A helical surface that mixes charged and nonpolar side chains poses a chemical problem: a binder has to displace water and match its shape without leaving buried polar groups unpaired. Here that surface belonged to a bacterial Sel1 repeat family protein, and the binder was an antibody Fv. All structures and binding outcomes were computed, and none was measured.

Target sequence: MPKGLPNCLKKRQLLNDKVLSPDLCREYGQKFLGLGWREDALKFFQKGGMADELEKLKAYCLETGDAFLLGRLGHQAPEDWRRLGERALALGKLHFARRAFEIAGDDANTALVAGLIAGQAMPADG

Starting Fv: VH: QITLKESGPTLVKPTQTLTLTCTFSGFSLSAFAVIVSWIRQPPGKALEWLALIPRNIQTNNNPSLKSRLTVTKDTSKNQVVLTMTNMDPVDTATYYCARYELLTGFAYWGQGTLVTVSS VL: DIQMTQSPSSLSTSVGDRVTITCRASQGVNKYVAWYQQKPGKAPKLLIYEASKLHSGVASRFSGSGSGTDFTFTISSLQPEDVATYFCQQRRSLPYTFGQGTKLEIK

Modelled complex:
Amino acid sequence: MPKGLPNCLKKRQLLNDKVLSPDLCREYGQKFLGLGWREDALKFFQKGGMADELEKLKAYCLETGDAFLLGRLGHQAPEDWRRLGERALALGKLHFARRAFEIAGDDANTALVAGLIAGQAMPADG
Amino acid sequence: QITLKESGPTLVKPTQTLTLTCTFSGFSLSAFAVIVSWIRQPPGKALEWLALIPRNIQTNNNPSLKSRLTVTKDTSKNQVVLTMTNMDPVDTATYYCARYELLTGFAYWGQGTLVTVSS
Amino acid sequence: DIQMTQSPSSLSTSVGDRVTITCRASQGVNKYVAWYQQKPGKAPKLLIYEASKLHSGVASRFSGSGSGTDFTFTISSLQPEDVATYFCQQRRSLPYTFGQGTKLEIK
Repeated sequence: MPKGLPNCLKKRQLLNDKVLSPDLCREYGQKFLGLGWREDALKFFQKGGMADELEKLKAYCLETGDAFLLGRLGHQAPEDWRRLGERALALGKLHFARRAFEIAGDDANTALVAGLIAGQAMPADG
Repeated sequence: QITLKESGPTLVKPTQTLTLTCTFSGFSLSAFAVIVSWIRQPPGKALEWLALIPRNIQTNNNPSLKSRLTVTKDTSKNQVVLTMTNMDPVDTATYYCARYELLTGFAYWGQGTLVTVSS
Repeated sequence: DIQMTQSPSSLSTSVGDRVTITCRASQGVNKYVAWYQQKPGKAPKLLIYEASKLHSGVASRFSGSGSGTDFTFTISSLQPEDVATYFCQQRRSLPYTFGQGTKLEIK
């Protein structure tokens, strides 16, 4: 583990700690974010109620087509899911695109991407 | 302004291979979310979708023509090339290229080129 | 494959009249139907997408409705420049398919 960051066991203990201060949640979240460990950062930002940091993570998901991380952020409007689907498809992230269009209720683009997946050698996910 | 233009032969003999080129301007094939399609229209008949060509992904062609169609891209020339083997008089049609839009479908079309297949 | 069937195949009417064209899908296509206008020797022009949404720059006299299998395209007041063939298209499922067209003429 990098200096100042909890290992797997300690991380789990901190996330279950009902008295962990919001300032520590932000501090751990920001340290994980600095390493690019966005799911870990998300967990601490959610625990601490860090709306500003969560909004930045949402913007990152929409820009990079990360349907998995967006789903971890909680409820999102169908238009945001469709926008993510368009971006994921443009980046070649076919499984993320299919998932995003499916969640958005965009059946036509879900079917389009499913057809693209079926017609391809196994593309890299995301 | 987005434009597409089809070019290639207007007369092909039966059994020959047709090669058509679609040239784009106002956008780049390397741009995100650019999907091109080939669509044809026999005289007096309905339009028939032939293929979708995503930026980095081959799609299945129309099943009725699958083995006869090859589509390739040349991003440096901003071109997409349709090759169709073993041409037959029933393949006589106006051939269009179009840009597929994920929201709307086929919003941008070339003017089309009539290809006649006869002896 | 999903077959798109239009009615009528041709229509002759007067400037100012209301024009109605129907399209039936052989299977449910939700709202994923588009309507195109095609003038002789020209490429199709997209008018309506998602059954009822007007494409950018298209005159407001054009409209569409429907869901599932039955779709309607309407010109509220026919203009001389509306003489064309009109056709529907489904994009719910590959292969994408088009209606055979309705030729619209002015008396």

HC and LC mark the antibody's heavy and light chains, each numbered sequentially from its first residue. The starting Fv, which could not be placed reliably on the target, served as the current lead until a design surpassed it.

## Design 1: HC F32I

With HC F32I, in CDR-H1, predicted binding was essentially unchanged. The isoleucine only grazed target R87 and A90, so exchanging an aromatic ring for a branched aliphatic group appeared to offer little to hold on to. The substitution was not kept.

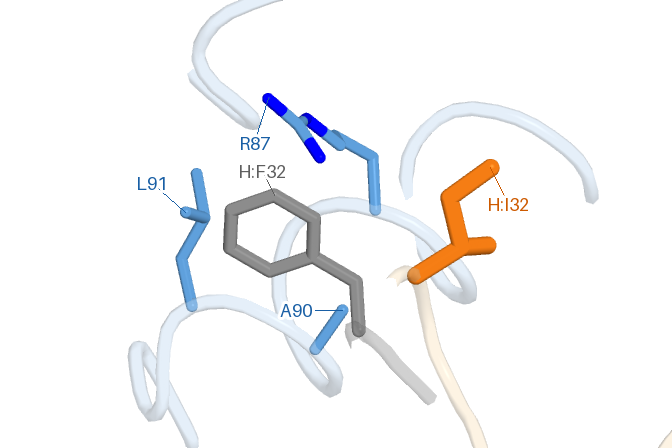
HC F32I near target R87, A90 and L91, with the old side chain in gray, the new one in orange and target residues in blue. Each close-up shows one of several predicted models, with close polar atoms joined by dashes; a bond that most other predictions lack is treated as absent in the text.

## Design 2: LC Y32R

LC Y32R, in CDR-L1, reduced predicted binding. A flexible cation replaced a phenol ring, but neither version had a dependable pose, so contacts could not explain the loss. The tyrosine stayed.

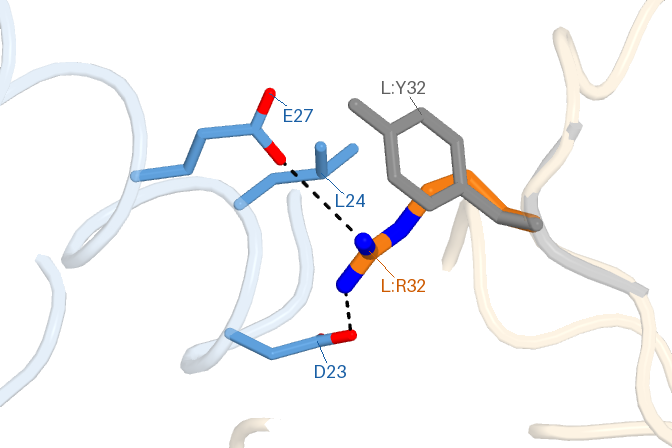
LC Y32R with target D23, L24 and E27, the old binder superimposed on the new pose.

## Design 3: LC R91H

Predicted binding was weaker with LC R91H, in CDR-L3. Histidine shortened the side chain and removed most of its positive charge. The antibody's placement remained uncertain, leaving the cause open, and arginine was retained.

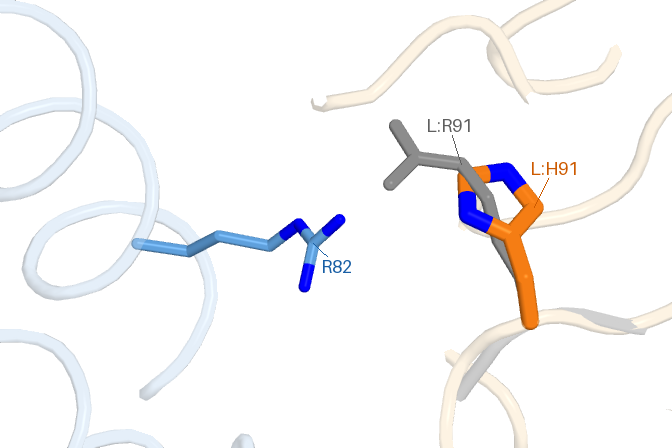
LC R91H with target R82, the old binder superimposed on the new pose.

## Design 4: HC L103D

HC L103D, in CDR-H3, left predicted binding about where it was. The aspartate lay at the edge of contact with target R82. Although their charges were complementary, no salt bridge appeared, and the starting Fv remained the current lead.

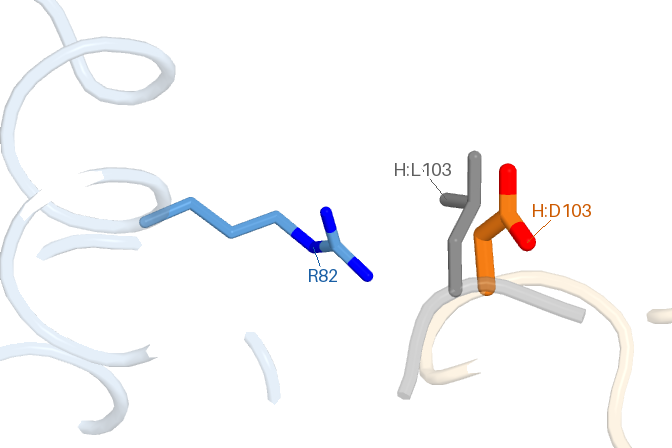
HC L103D beside target R82.

## Design 5: LC R91L

LC R91L was predicted to destabilize the complex. Again there was no trustworthy pose to interpret. Since both histidine and nonpolar leucine fared worse at this CDR-L3 position, arginine's length or charge may have mattered, and it stayed.

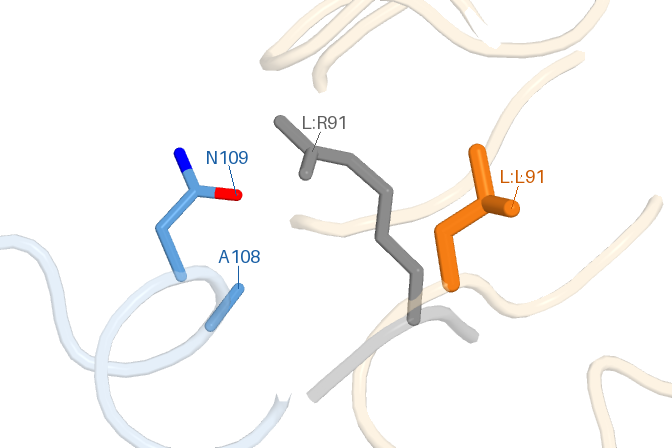
LC R91L with target A108 and N109.

## Design 6: HC L103F

With HC L103F, predicted binding was much stronger. The previously uncertain complex took on a defined pose, with the CDR-H3 phenylalanine resting against target R82, E86 and F101. A broad ring can meet another aromatic group while covering the carbon stems of charged side chains, which plausibly gave an anchor that neither leucine nor aspartate supplied. This design became the current lead.

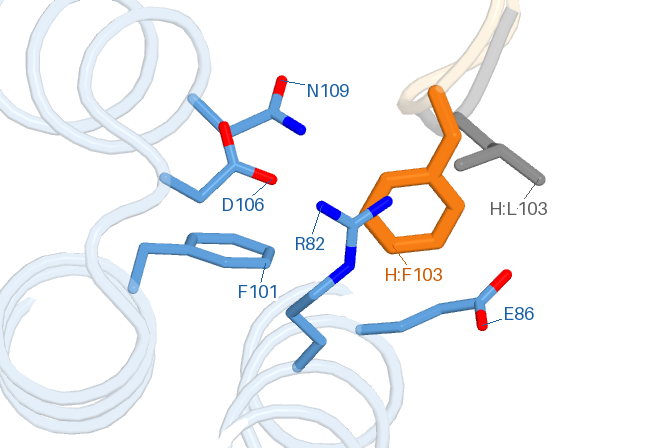
HC L103F among target R82, E86, F101, D106 and N109.

## Design 7: HC L102N

HC L102N, at the adjacent CDR-H3 position, sharply reduced predicted binding. The leucine had lain against target E86, L89 and N109, with its backbone hydrogen-bonded to N109. With asparagine, the pose was no longer reliable. The small polar amide probably could not replace leucine's nonpolar packing, and it was discarded.

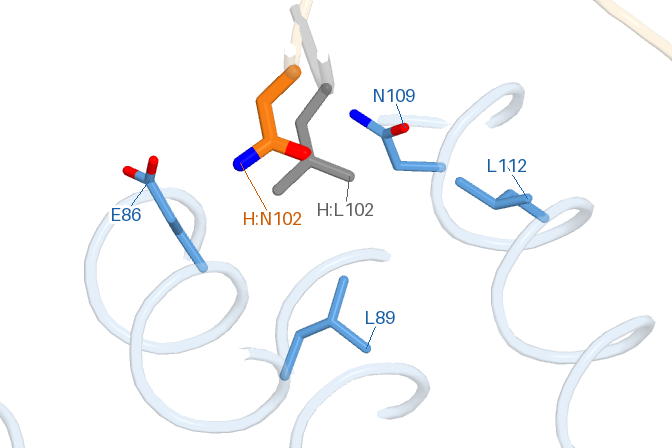
HC L102N superimposed on the earlier pose, with target E86, L89, N109 and L112.

## Design 8: HC L102D

Predicted binding was far weaker with HC L102D, and the defined pose was lost again. A carboxylate near target E86 could have added repulsion, but neutral asparagine had also fared badly, making lost hydrophobic surface the simpler shared explanation. Leucine was retained.

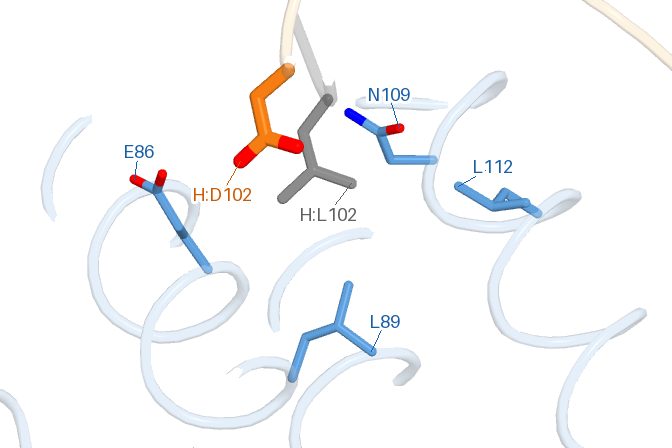
HC L102D superimposed on the earlier pose, with target E86, L89, N109 and L112.

## Design 9: LC Y96A

LC Y96A, in CDR-L3, was predicted to destabilize the complex. The tyrosine had only brushed target L112, and alanine made no consistent contact, yet the pose moved. HC Y100 gained a hydrogen bond to target N109, while LC R92 gained a salt bridge to target D107 and a backbone-to-backbone hydrogen bond with target A108. Meanwhile, LC Y32 lost its hydrogen bond to the target D107 backbone and its packing against A108.

The LC Y96 ring may therefore have helped hold the antibody in position, a role the new polar contacts apparently did not replace. The current lead stood.

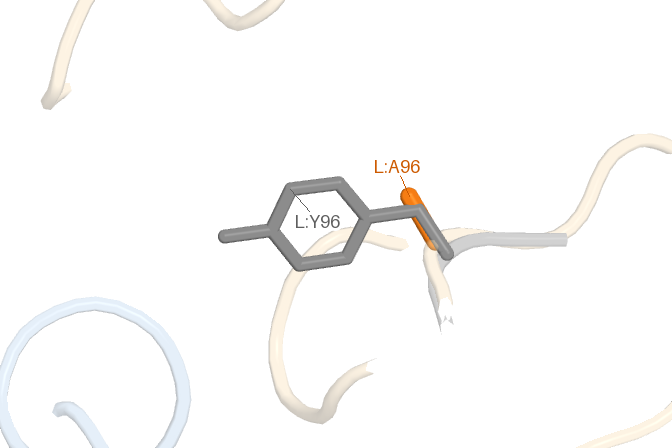
LC Y96A, the old binder superimposed on the new pose, with no target residue near enough to draw.

## Design 10: HC F32G

HC F32G improved predicted binding. In the current lead, this CDR-H1 phenylalanine had leaned on target L89 and G92, whereas glycine just skimmed target A90, so the contacts alone did not explain the gain. Removing bulk or freeing the backbone may have let the loop settle better. Isoleucine would have offered less of either, though it was tried in a different background. HC F32G was carried forward with HC L103F.

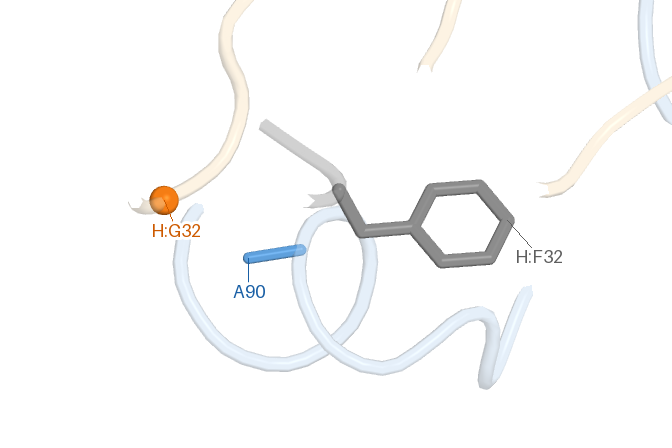
HC F32G near target A90, the old binder superimposed on the new pose.

## Design 11: HC R55F

Predicted binding was effectively unchanged by HC R55F, in CDR-H2. Arginine and phenylalanine each made only marginal contact with target A90, suggesting that neither charge nor aromaticity mattered much here in this pose. Neighboring HC P54 gained packing against target L116 without a clear benefit, and the substitution was set aside.

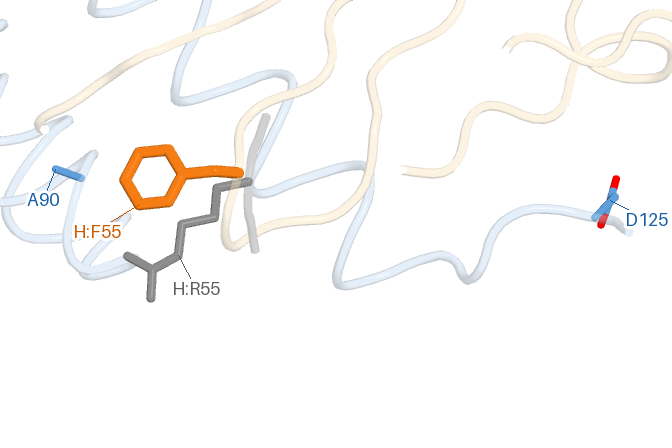
HC R55F with target A90 and D125.

## Design 12: LC Y32M

LC Y32M gave weaker predicted binding. Methionine preserved the packing against target D107 and A108 but lost tyrosine's hydrogen bond to the D107 backbone. Elsewhere, HC P54 gained packing with target L116, HC I57 met target G92, and HC Q58 formed a hydrogen bond to the backbone of target A121. However, HC F103 lost its packing against target R82 and F101.

Either the missing hydrogen bond or the loosened CDR-H3 anchor could have accounted for the decline. Tyrosine, now favored over both arginine and methionine, stayed.

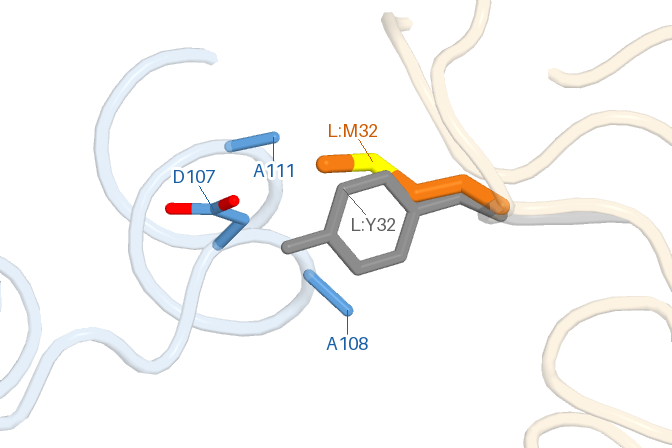
LC Y32M with target D107, A108 and A111, the old binder superimposed on the new pose.

## Design 13: HC P54F

HC P54F, in CDR-H2, was predicted to stabilize the complex. Proline had scarcely reached target L116, whereas phenylalanine nestled against target L89, L94 and L116. Covering this leucine cluster with a large nonpolar ring was the likely benefit, although removing proline's backbone constraint may also have helped.

HC R55 gained packing with target G92, HC I57 exchanged target L94 for G119, and HC Y100 formed a hydrogen bond to target N109. The current lead became HC F32G/P54F/L103F.

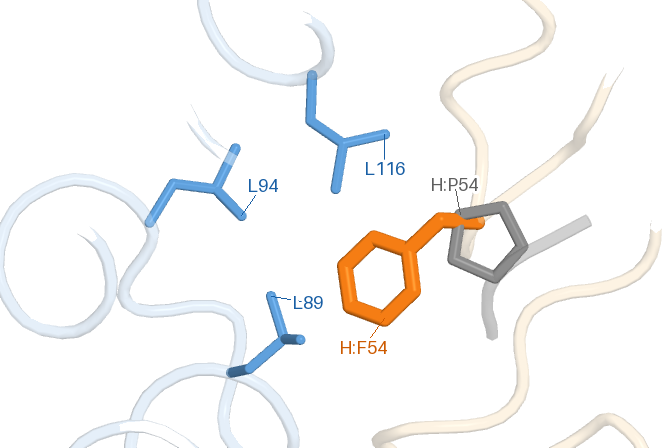
HC P54F among target L89, L94 and L116.

## Design 14: HC L102Y

Predicted binding was reduced with HC L102Y. Tyrosine kept leucine's packing against target E86, L89 and N109, along with the backbone hydrogen bond to N109, so the contacts did not reveal the cause. Its ring perhaps supplied the nonpolar surface that asparagine and aspartate lacked while fitting less comfortably than leucine, which was kept.

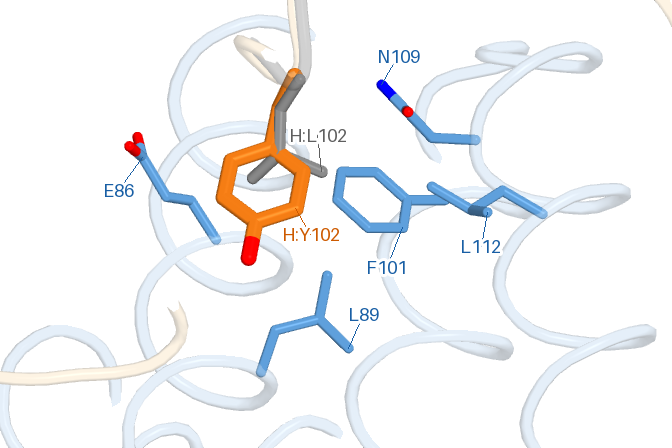
HC L102Y with target E86, L89, F101, N109 and L112.

## Design 15: HC L52I

HC L52I, in CDR-H2, made no appreciable difference to predicted binding. Both isomers lay just within reach of target L112, so moving the branch point probably altered little buried surface. The current lead was retained.

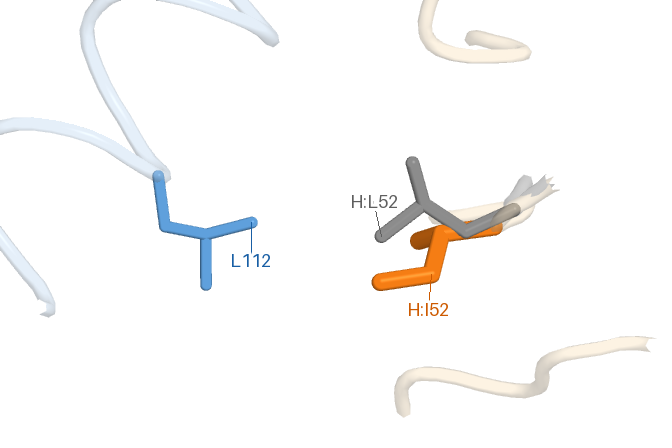
HC L52I beside target L112.

## Design 16: HC A33G

With HC A33G, in CDR-H1, predicted binding held roughly steady. Alanine had sat against target A90, and glycine left only a glancing contact. The methyl group seemed to contribute little on balance, but removing it brought no advantage, so alanine stayed.

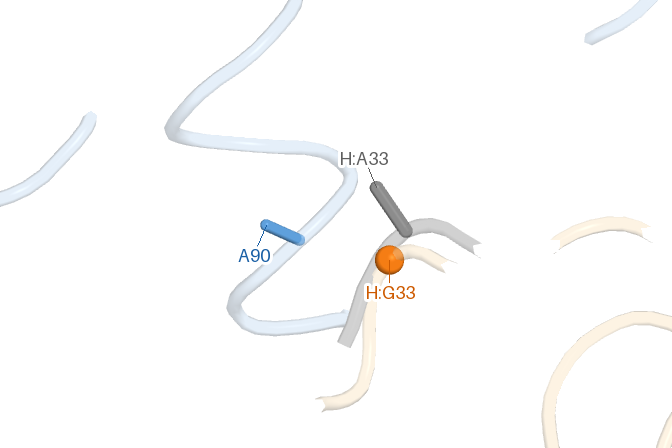
HC A33G beside target A90.

## The resulting interface

The best design overall was HC F32G/P54F/L103F, from design 13, with the LC unaltered. Its predicted binding was far stronger than that of the starting Fv, and its interface was modelled with moderate confidence.

Final Fv: VH: QITLKESGPTLVKPTQTLTLTCTFSGFSLSAGAVIVSWIRQPPGKALEWLALIFRNIQTNNNPSLKSRLTVTKDTSKNQVVLTMTNMDPVDTATYYCARYELFTGFAYWGQGTLVTVSS VL: DIQMTQSPSSLSTSVGDRVTITCRASQGVNKYVAWYQQKPGKAPKLLIYEASKLHSGVASRFSGSGSGTDFTFTISSLQPEDVATYFCQQRRSLPYTFGQGTKLEIK

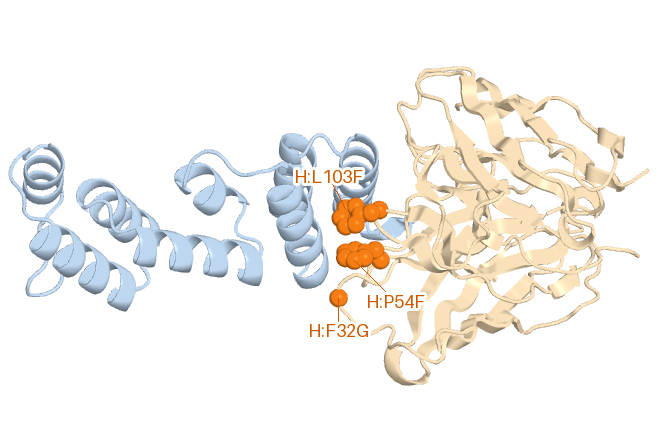
The whole final complex, with the target in pale blue, the binder in pale orange and side chains that differ from the start as orange spheres.

The predictions favored a nonpolar core built from CDR-H2 and CDR-H3: an aromatic ring at HC 103 against target R82, E86 and F101, leucine at HC 102 against target E86, L89 and N109, and another ring at HC 54 over target L89, L94 and L116. Glycine was preferred to phenylalanine at HC 32.

Hydrogen bonds bordered this core, linking LC Y32 to the target D107 backbone, HC Y100 and the HC L102 backbone to target N109, and HC R55 to the target A90 backbone. HC I57 added packing against target L116, G119 and Q120, as did HC A33 against target A90 and LC R92 against target D107. The substitutions tried at HC 33, 52 and 55 made little difference.

The predictions disfavored small polar residues or tyrosine at HC 102, and every tested replacement of LC Y32, R91 or Y96, even where direct contact was slight. Overall, they favored a binder that covered the target's leucine-rich surface with well-fitted nonpolar side chains and kept these supporting LC residues intact.